# Reading the interface between a minibinder and FliS

The target is the flagellar protein FliS from Rhodobacterales.

Target sequence: MNYAFARDQYRKSKNAALSSLSDPHEMIGLTLKELSRSLNALQNDNVTEEQRNLHLSKGFTAVYILQTSLDFEKGFEIASNLFKIYEFVREQLQKTLKRDVTTNLAVCSGILDEIIDAWRNIK

Starting binder sequence: NPPTRGEKVKTIIQVFLLMLEAINEVLDKLDKGPTKKEQYKIFNEKIEEGKKTLKEAKFSDKDVKRTLKAMRRFAADMVEKLN

Here is the predicted structure of the unmutated complex.
């Protein structure tokens, strides 16, 4: 499968979904799920190099969106804690990119599952 | 009139999707792919486009500065990924 084609289809699909959304809670929830899916996929030793590069691109995009979207005015302590968590996730993605064996994507996935669950129960 | 929370989040997603376009442009230059300097040029063009988008969306100077810093960090991560 053409890696550039798959990434372009992802971008187009994301733009289309975005155009139909107006609720920031829903937009952030979708981005959290996309980050979780990328983290899980990167733990699979059987992915092709093309799939690995795609999931790294999606994962970095998602974590930067989440970190940049934090609302420090409505909850400084919670936003600050989430900022540090997303920084940790970004660092593990960077280690994964460098093939550093000390990366711990399983911890990242567990943290994301907890954030997703908590996000669903706040609204 | 500043943007609503929903408009901010949507705009942030849009500017990071511009960064994905930069990745695709870098990858489309096959064979002897662009140098790190050329990669940064491509990312910087999308960062400038994103800056205009943020200002048109009425982001405060503080929020523009914070978002641009995140976009530049993203570019650095991607250049490292590609090399």

The structures and effects described here come from a structural model, so they are plausible predictions that no experiment has checked.

## The helices facing target Phe60, Tyr64 and Met27

Binder Phe74 rests against target Phe60, Thr61 and Tyr64, while binder Asp77 touches Phe60, hydrogen-bonds to Tyr64 and forms a salt bridge with target Arg90. What happens on mutating Phe74 to Lys and Asp77 to Ser?

Result: The pair is predicted to be very harmful, and the binder cannot be placed reliably. Losing the ring, the negative charge or both could be responsible.

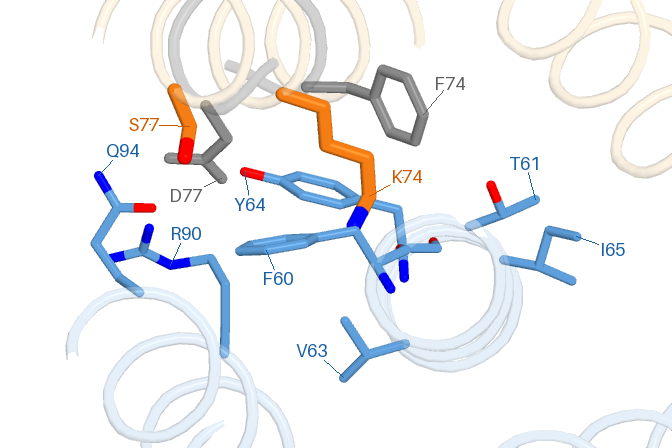
Phe74 to Lys and Asp77 to Ser, overlaid on the earlier pose, with old side chains gray, new ones orange and target residues, including Phe60, Tyr64 and Arg90, blue. Only one of the repeated predictions is pictured each time, with dashes for its possible hydrogen bonds; the text follows the consensus of the predictions, so the two can differ.

Binder Lys10 meets target Leu18, Met27 and the Leu21 backbone. Binder Arg73 contacts target Tyr64 and Arg90 and pairs with Glu87. How do Lys10 to Ile and Arg73 to Glu fare together?

Result: This variant is also predicted to be very harmful, with no dependable placement. Ile has no side-chain hydrogen bond to offer, and Glu may repel target Glu87, but their effects cannot be separated.

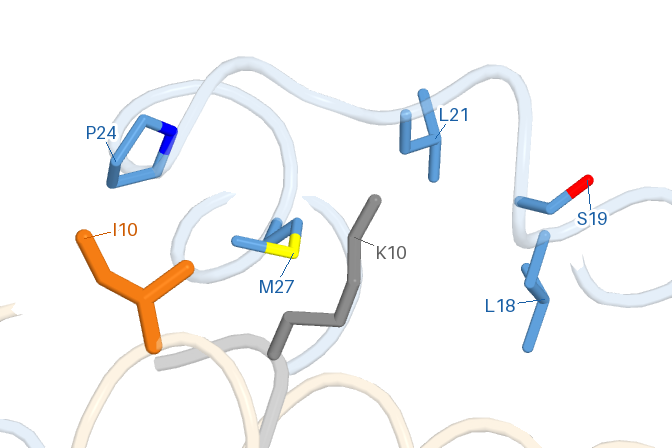
Lys10 to Ile near target Leu18, Leu21 and Met27.

Can Asp77 to Gln, on its own, preserve the binder's links to target Phe60, Tyr64 and Arg90?

Result: The mutation is predicted to be severely harmful, leaving the pose uncertain. Gln can hydrogen-bond but is longer and neutral, which suggests that Asp's charge or short reach matters.

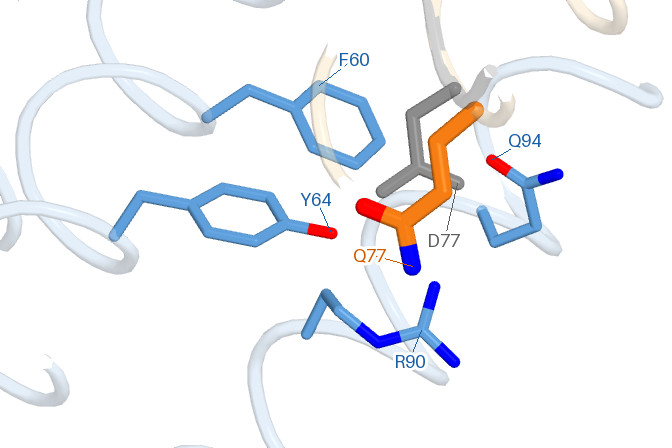
Asp77 to Gln, overlaid on the earlier pose beside target Tyr64 and Arg90.

Binder Leu27 touches target Tyr3, and binder Phe74 lies against target Phe60, Thr61 and Tyr64. What follows from Leu27 to Arg with Phe74 to Ser?

Result: Together they are predicted to be very harmful, and no clear arrangement emerges. Both replace hydrophobic contacts with polar groups, so either might contribute.

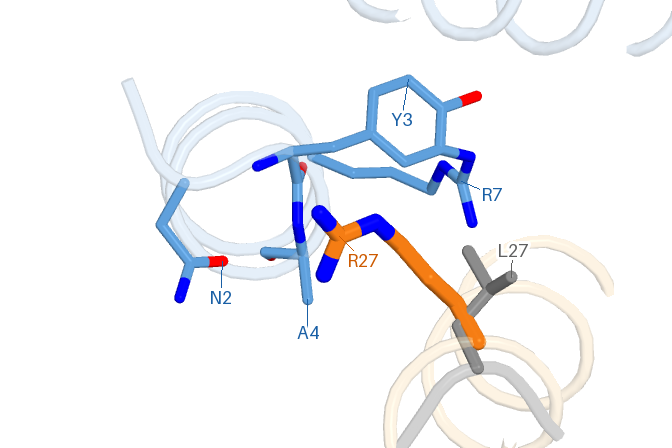
Leu27 to Arg, overlaid on the earlier pose near target Tyr3 and Arg7.

Near the end of helix 3, binder Lys81 contacts target Asn53, Leu56 and Leu97. What does Lys81 to Val do?

Result: It is predicted to be very helpful, and this variant becomes the working design. Val81 meets target Asn53, Phe60 and Leu97, and binder Met78 gains contact with target Ser57, although binder Glu80 loses its salt bridge to target Lys98. A compact nonpolar side chain probably suits this largely hydrophobic patch better than a charged one.

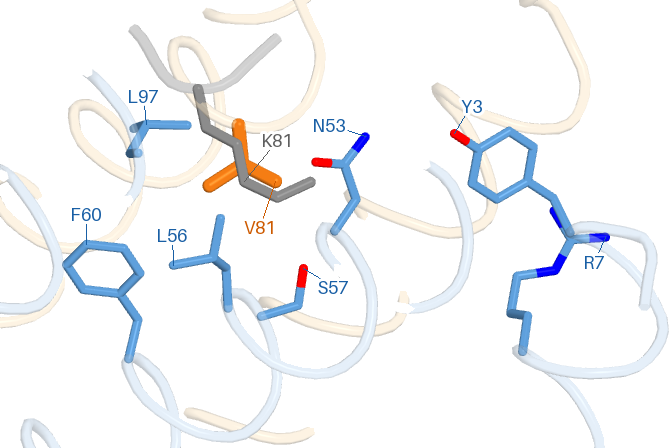
Lys81 to Val among target Asn53, Phe60 and Leu97.

## Around target Pro24, Thr68 and Ser57

In the working design, binder Lys10 touches target Met27, while binder Arg66 touches target Phe72 and hydrogen-bonds to the Thr68 backbone. What comes of Lys10 to Asn plus Arg66 to Lys?

Result: The combination is predicted to be strongly harmful. Asn10 only grazes target Leu21, and Lys66 only brushes target Thr68 and Leu70. The shorter replacements may lack the necessary reach.

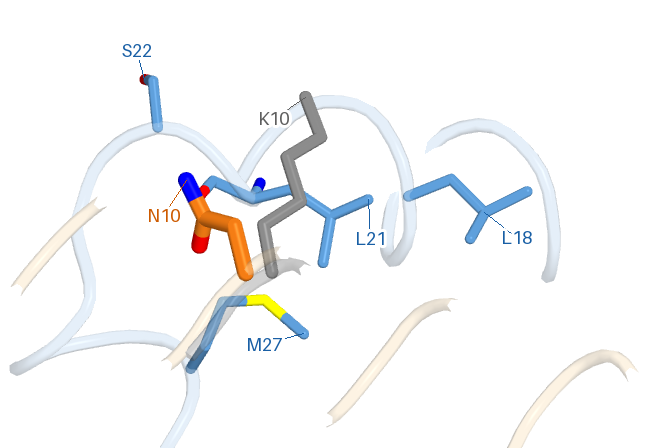
Lys10 to Asn near target Leu21 and Met27.

Binder Gly6 lightly touches target Ser22, Pro24 and Met27. What if Gly6 to Tyr accompanies Arg66 to Ala, at the position contacting target Thr68 and Phe72?

Result: A very harmful effect is predicted. Tyr6 leans on target Pro24, but Ala66 makes no lasting contact. Both variants lacking Arg66 fare badly, hinting that its hydrogen bond matters, though neither isolates it.

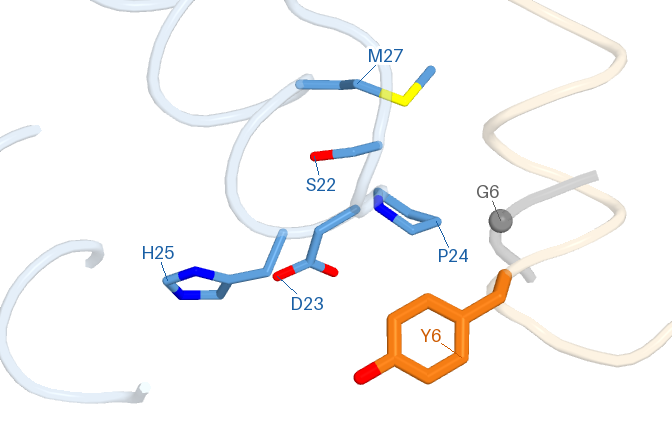
Gly6 to Tyr beside target Ser22, Pro24 and Met27.

Binder Met78 sits against target Ser57 and Phe60. How does the interface respond to Met78 to Thr?

Result: Thr is predicted to be very harmful here. It makes no steady target contact, and binder Arg73 loses its backbone hydrogen bond to target Tyr64. A polar hydroxyl may be poorly suited to this position.

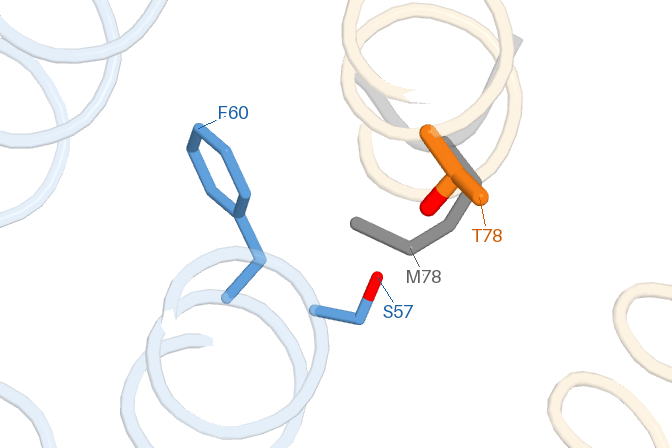
Met78 to Thr beside target Ser57 and Phe60.

Early in helix 1, binder Arg5 touches target Pro24 and hydrogen-bonds to the Ser69 backbone. What is the effect of Arg5 to Ala?

Result: The mutation is predicted to be harmless but brings no gain, so Arg5 stays. Ala5 merely brushes target Lys74, suggesting that the arginine's contacts are dispensable.

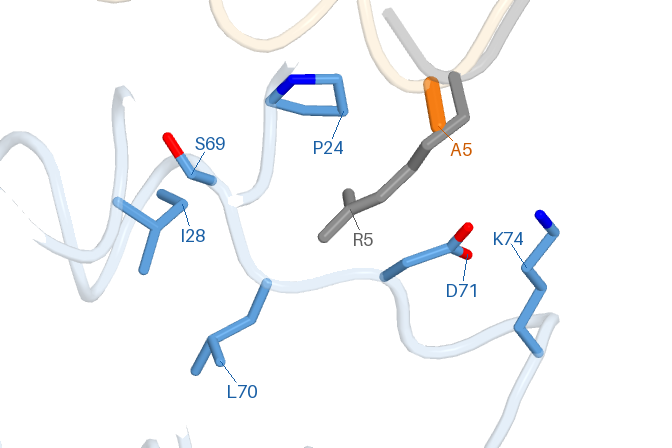
Arg5 to Ala near target Pro24, Ser69 and Lys74.

## Around target Tyr64 and Ile65

Binder Asp77 now contacts target Phe60, Tyr64, Arg90 and Gln94, and binder Val81 meets target Asn53, Phe60 and Leu97. How do Asp77 to Trp and Val81 to Tyr perform?

Result: They are predicted to be severely harmful, with no trustworthy pose. Trp cannot form the salt bridge to target Arg90, and two large rings may also crowd the interface.

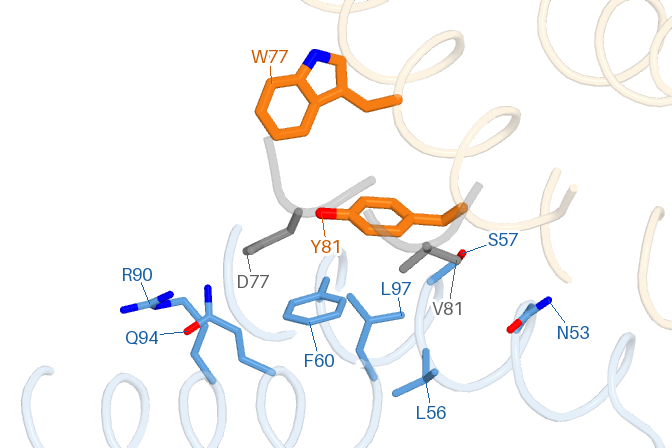
Asp77 to Trp and Val81 to Tyr near target Phe60, Arg90 and Leu97.

Binder Ile12 lies against target Thr68 and Ser69, and binder Ile13 against target Leu18, Met27 and Ile65. What about Ile12 to Ser with Ile13 to Tyr?

Result: This pair is predicted to be very harmful. Ser12 hydrogen-bonds to the target's Thr68 backbone, and Tyr13 reaches target Ala17, Leu21, Met27 and Ile65. Neighboring contacts rearrange, so the new interactions may come at the cost of a snug hydrophobic fit.

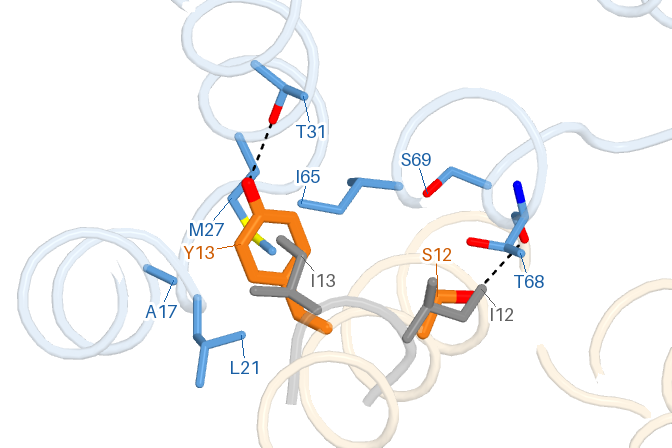
Ile12 to Ser and Ile13 to Tyr near target Met27, Ile65 and Thr68.

The ring of binder Phe16 meets target Tyr64, Ile65 and Thr68. Does Phe16 to Val change the picture?

Result: It does, and the change is predicted to be strongly harmful. Val16 still touches target Tyr64 and Ile65 but loses Thr68, and the binder shifts. Hydrophobic character alone seems insufficient without the ring's size and shape.

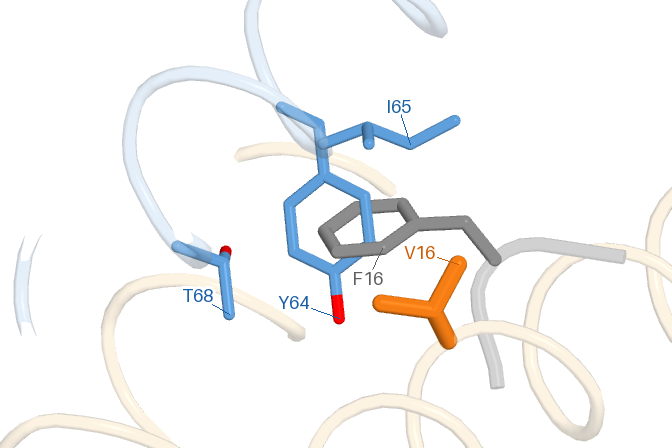
Phe16 to Val beside target Tyr64, Ile65 and Thr68.

## The edge near target Tyr3 and Arg7

Binder Asp28 forms a salt bridge with target Arg7. What happens when Asp28 to Glu lengthens the side chain?

Result: The swap is predicted to be harmless, leaving the design about level, and Asp28 is retained. Glu28 has no persistent target contact, so this salt bridge probably contributes little.

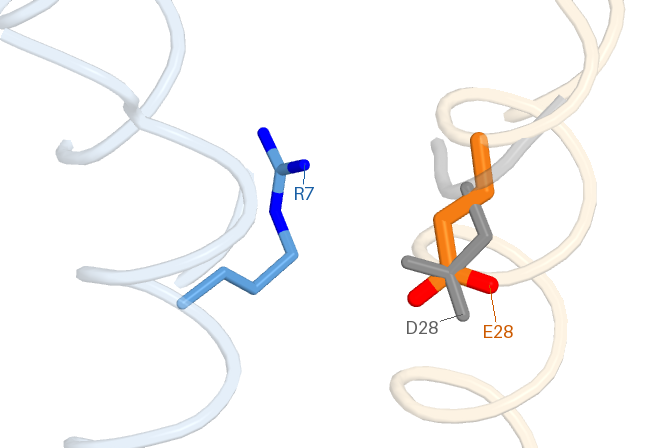
Asp28 to Glu beside target Arg7.

Binder Leu30, in a loop, touches target Tyr3, while binder Met78 touches target Ser57 and Phe60. What do Leu30 to His and Met78 to Val do together?

Result: The pair is predicted to be helpful, and both mutations join the working design. His30 makes no steady target contact and Val78 just grazes target Leu97. Elsewhere, binder Lys10 gains target Leu18, and binder Leu20 gains target Ser57 and Thr61, so the helices may settle better. Val resembles Thr without the hydroxyl, which fits a nonpolar preference at position 78, but neither mutation can take sole credit.

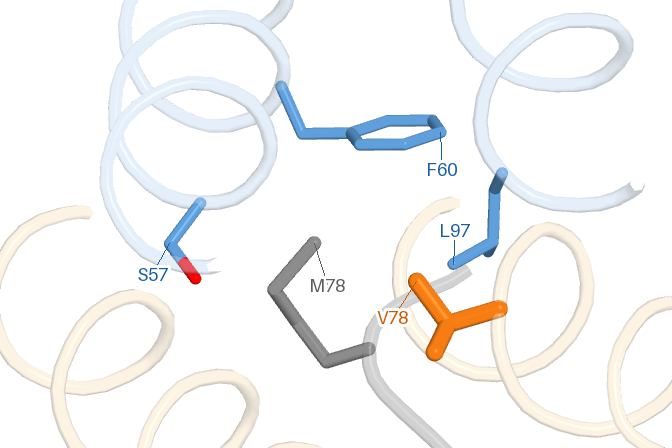
Met78 to Val near target Ser57, Phe60 and Leu97.

## The hydrophobic face of helix 1

Binder Ile23 contacts target Ser57 and Phe60, and binder Phe74 covers target Phe60, Thr61 and Tyr64. How does Ile23 to Thr fare alongside Phe74 to Ile?

Result: The variant is predicted to be very harmful, and its placement is unresolved. Every replacement of Phe74 has ended this way, which suggests a need for the ring, although each came with another mutation.

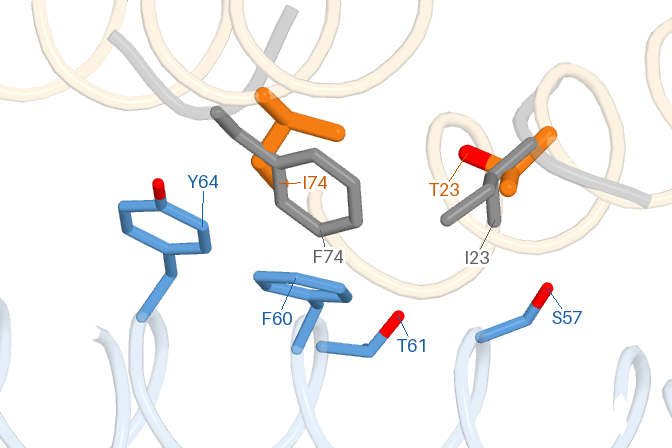
Ile23 to Thr and Phe74 to Ile near target Ser57, Phe60 and Tyr64.

With binder Phe16 against target Tyr64, Ile65 and Thr68, and binder Ile23 against target Ser57 and Phe60, what follows from Phe16 to Arg and Ile23 to Val?

Result: These mutations are predicted to be highly harmful. The binder adopts a different pose, with Arg16 hydrogen-bonding to target Thr68 and Val23 touching target Tyr10. A charge may be hard to accommodate where the ring sat.

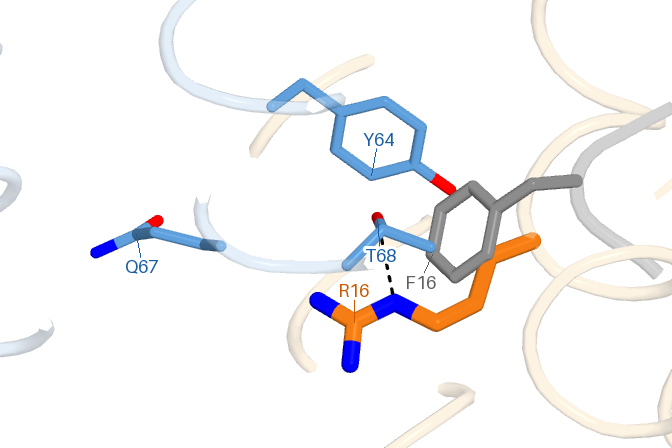
Phe16 to Arg near target Tyr64 and Thr68, with the old binder overlaid on the new pose.

Phe16 to Tyr keeps the binder's ring facing target Tyr64, Ile65 and Thr68 and adds a hydroxyl. Does that matter?

Result: Even this addition is predicted to be very harmful, leaving no reliable pose. The site may lack room or a hydrogen-bond partner for the hydroxyl.

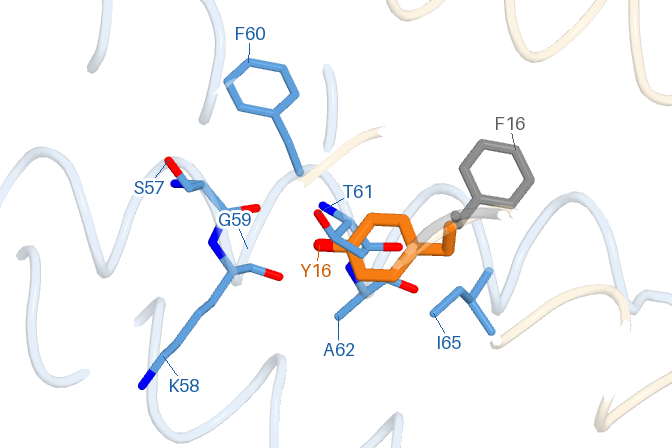
Phe16 to Tyr, overlaid on the earlier pose, with target Phe60, Thr61 and Ile65.

Binder Val9 nestles against target Pro24 and Met27. What does the longer side chain of Val9 to Met bring?

Result: Met is predicted to be harmful, so Val9 stays. Met9 additionally reaches target Ile28 and Ser69, but binder Arg5 loses its hydrogen bond to target Ser69, and binder Lys10 loses target Leu18. The extra bulk may nudge the helix out of place.

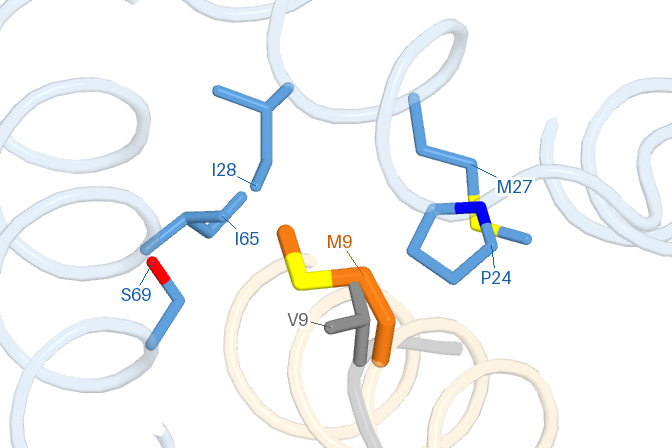
Val9 to Met among target Pro24, Met27, Ile28 and Ser69.

## The whole interface

The best design carries Leu30 to His, Met78 to Val and Lys81 to Val, and is predicted to be far better than the start.

Final binder sequence: NPPTRGEKVKTIIQVFLLMLEAINEVLDKHDKGPTKKEQYKIFNEKIEEGKKTLKEAKFSDKDVKRTLKAMRRFAADVVEVLN

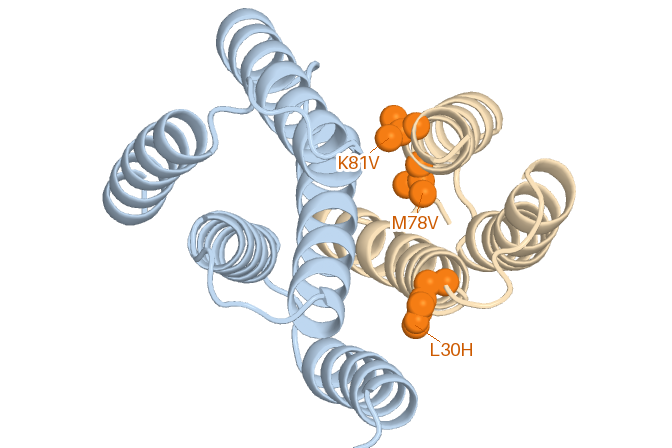
The final complex, with the target pale blue, the binder pale orange and the side chains that differ from the start as orange spheres.

On binder helix 3, the predictions favor a short acid, Asp77, facing target Tyr64 and Arg90, and a compact hydrophobic residue, Val81, beside target Leu97. Position 78 appears to prefer a nonpolar side chain. Paired mutations also support, less directly, keeping the binder's Phe74 ring and long Arg66.

On binder helix 1, they favor Phe16 against target Tyr64, Ile65 and Thr68, a small Val9 beside target Pro24, and probably the aliphatic Ile12 and Ile13 and the long Lys10. Binder positions 5 and 28 look more forgiving. The predictions argue against polar groups in the hydrophobic center, neutral replacements for Asp77, and bulk that adds contacts while disturbing those of its neighbors.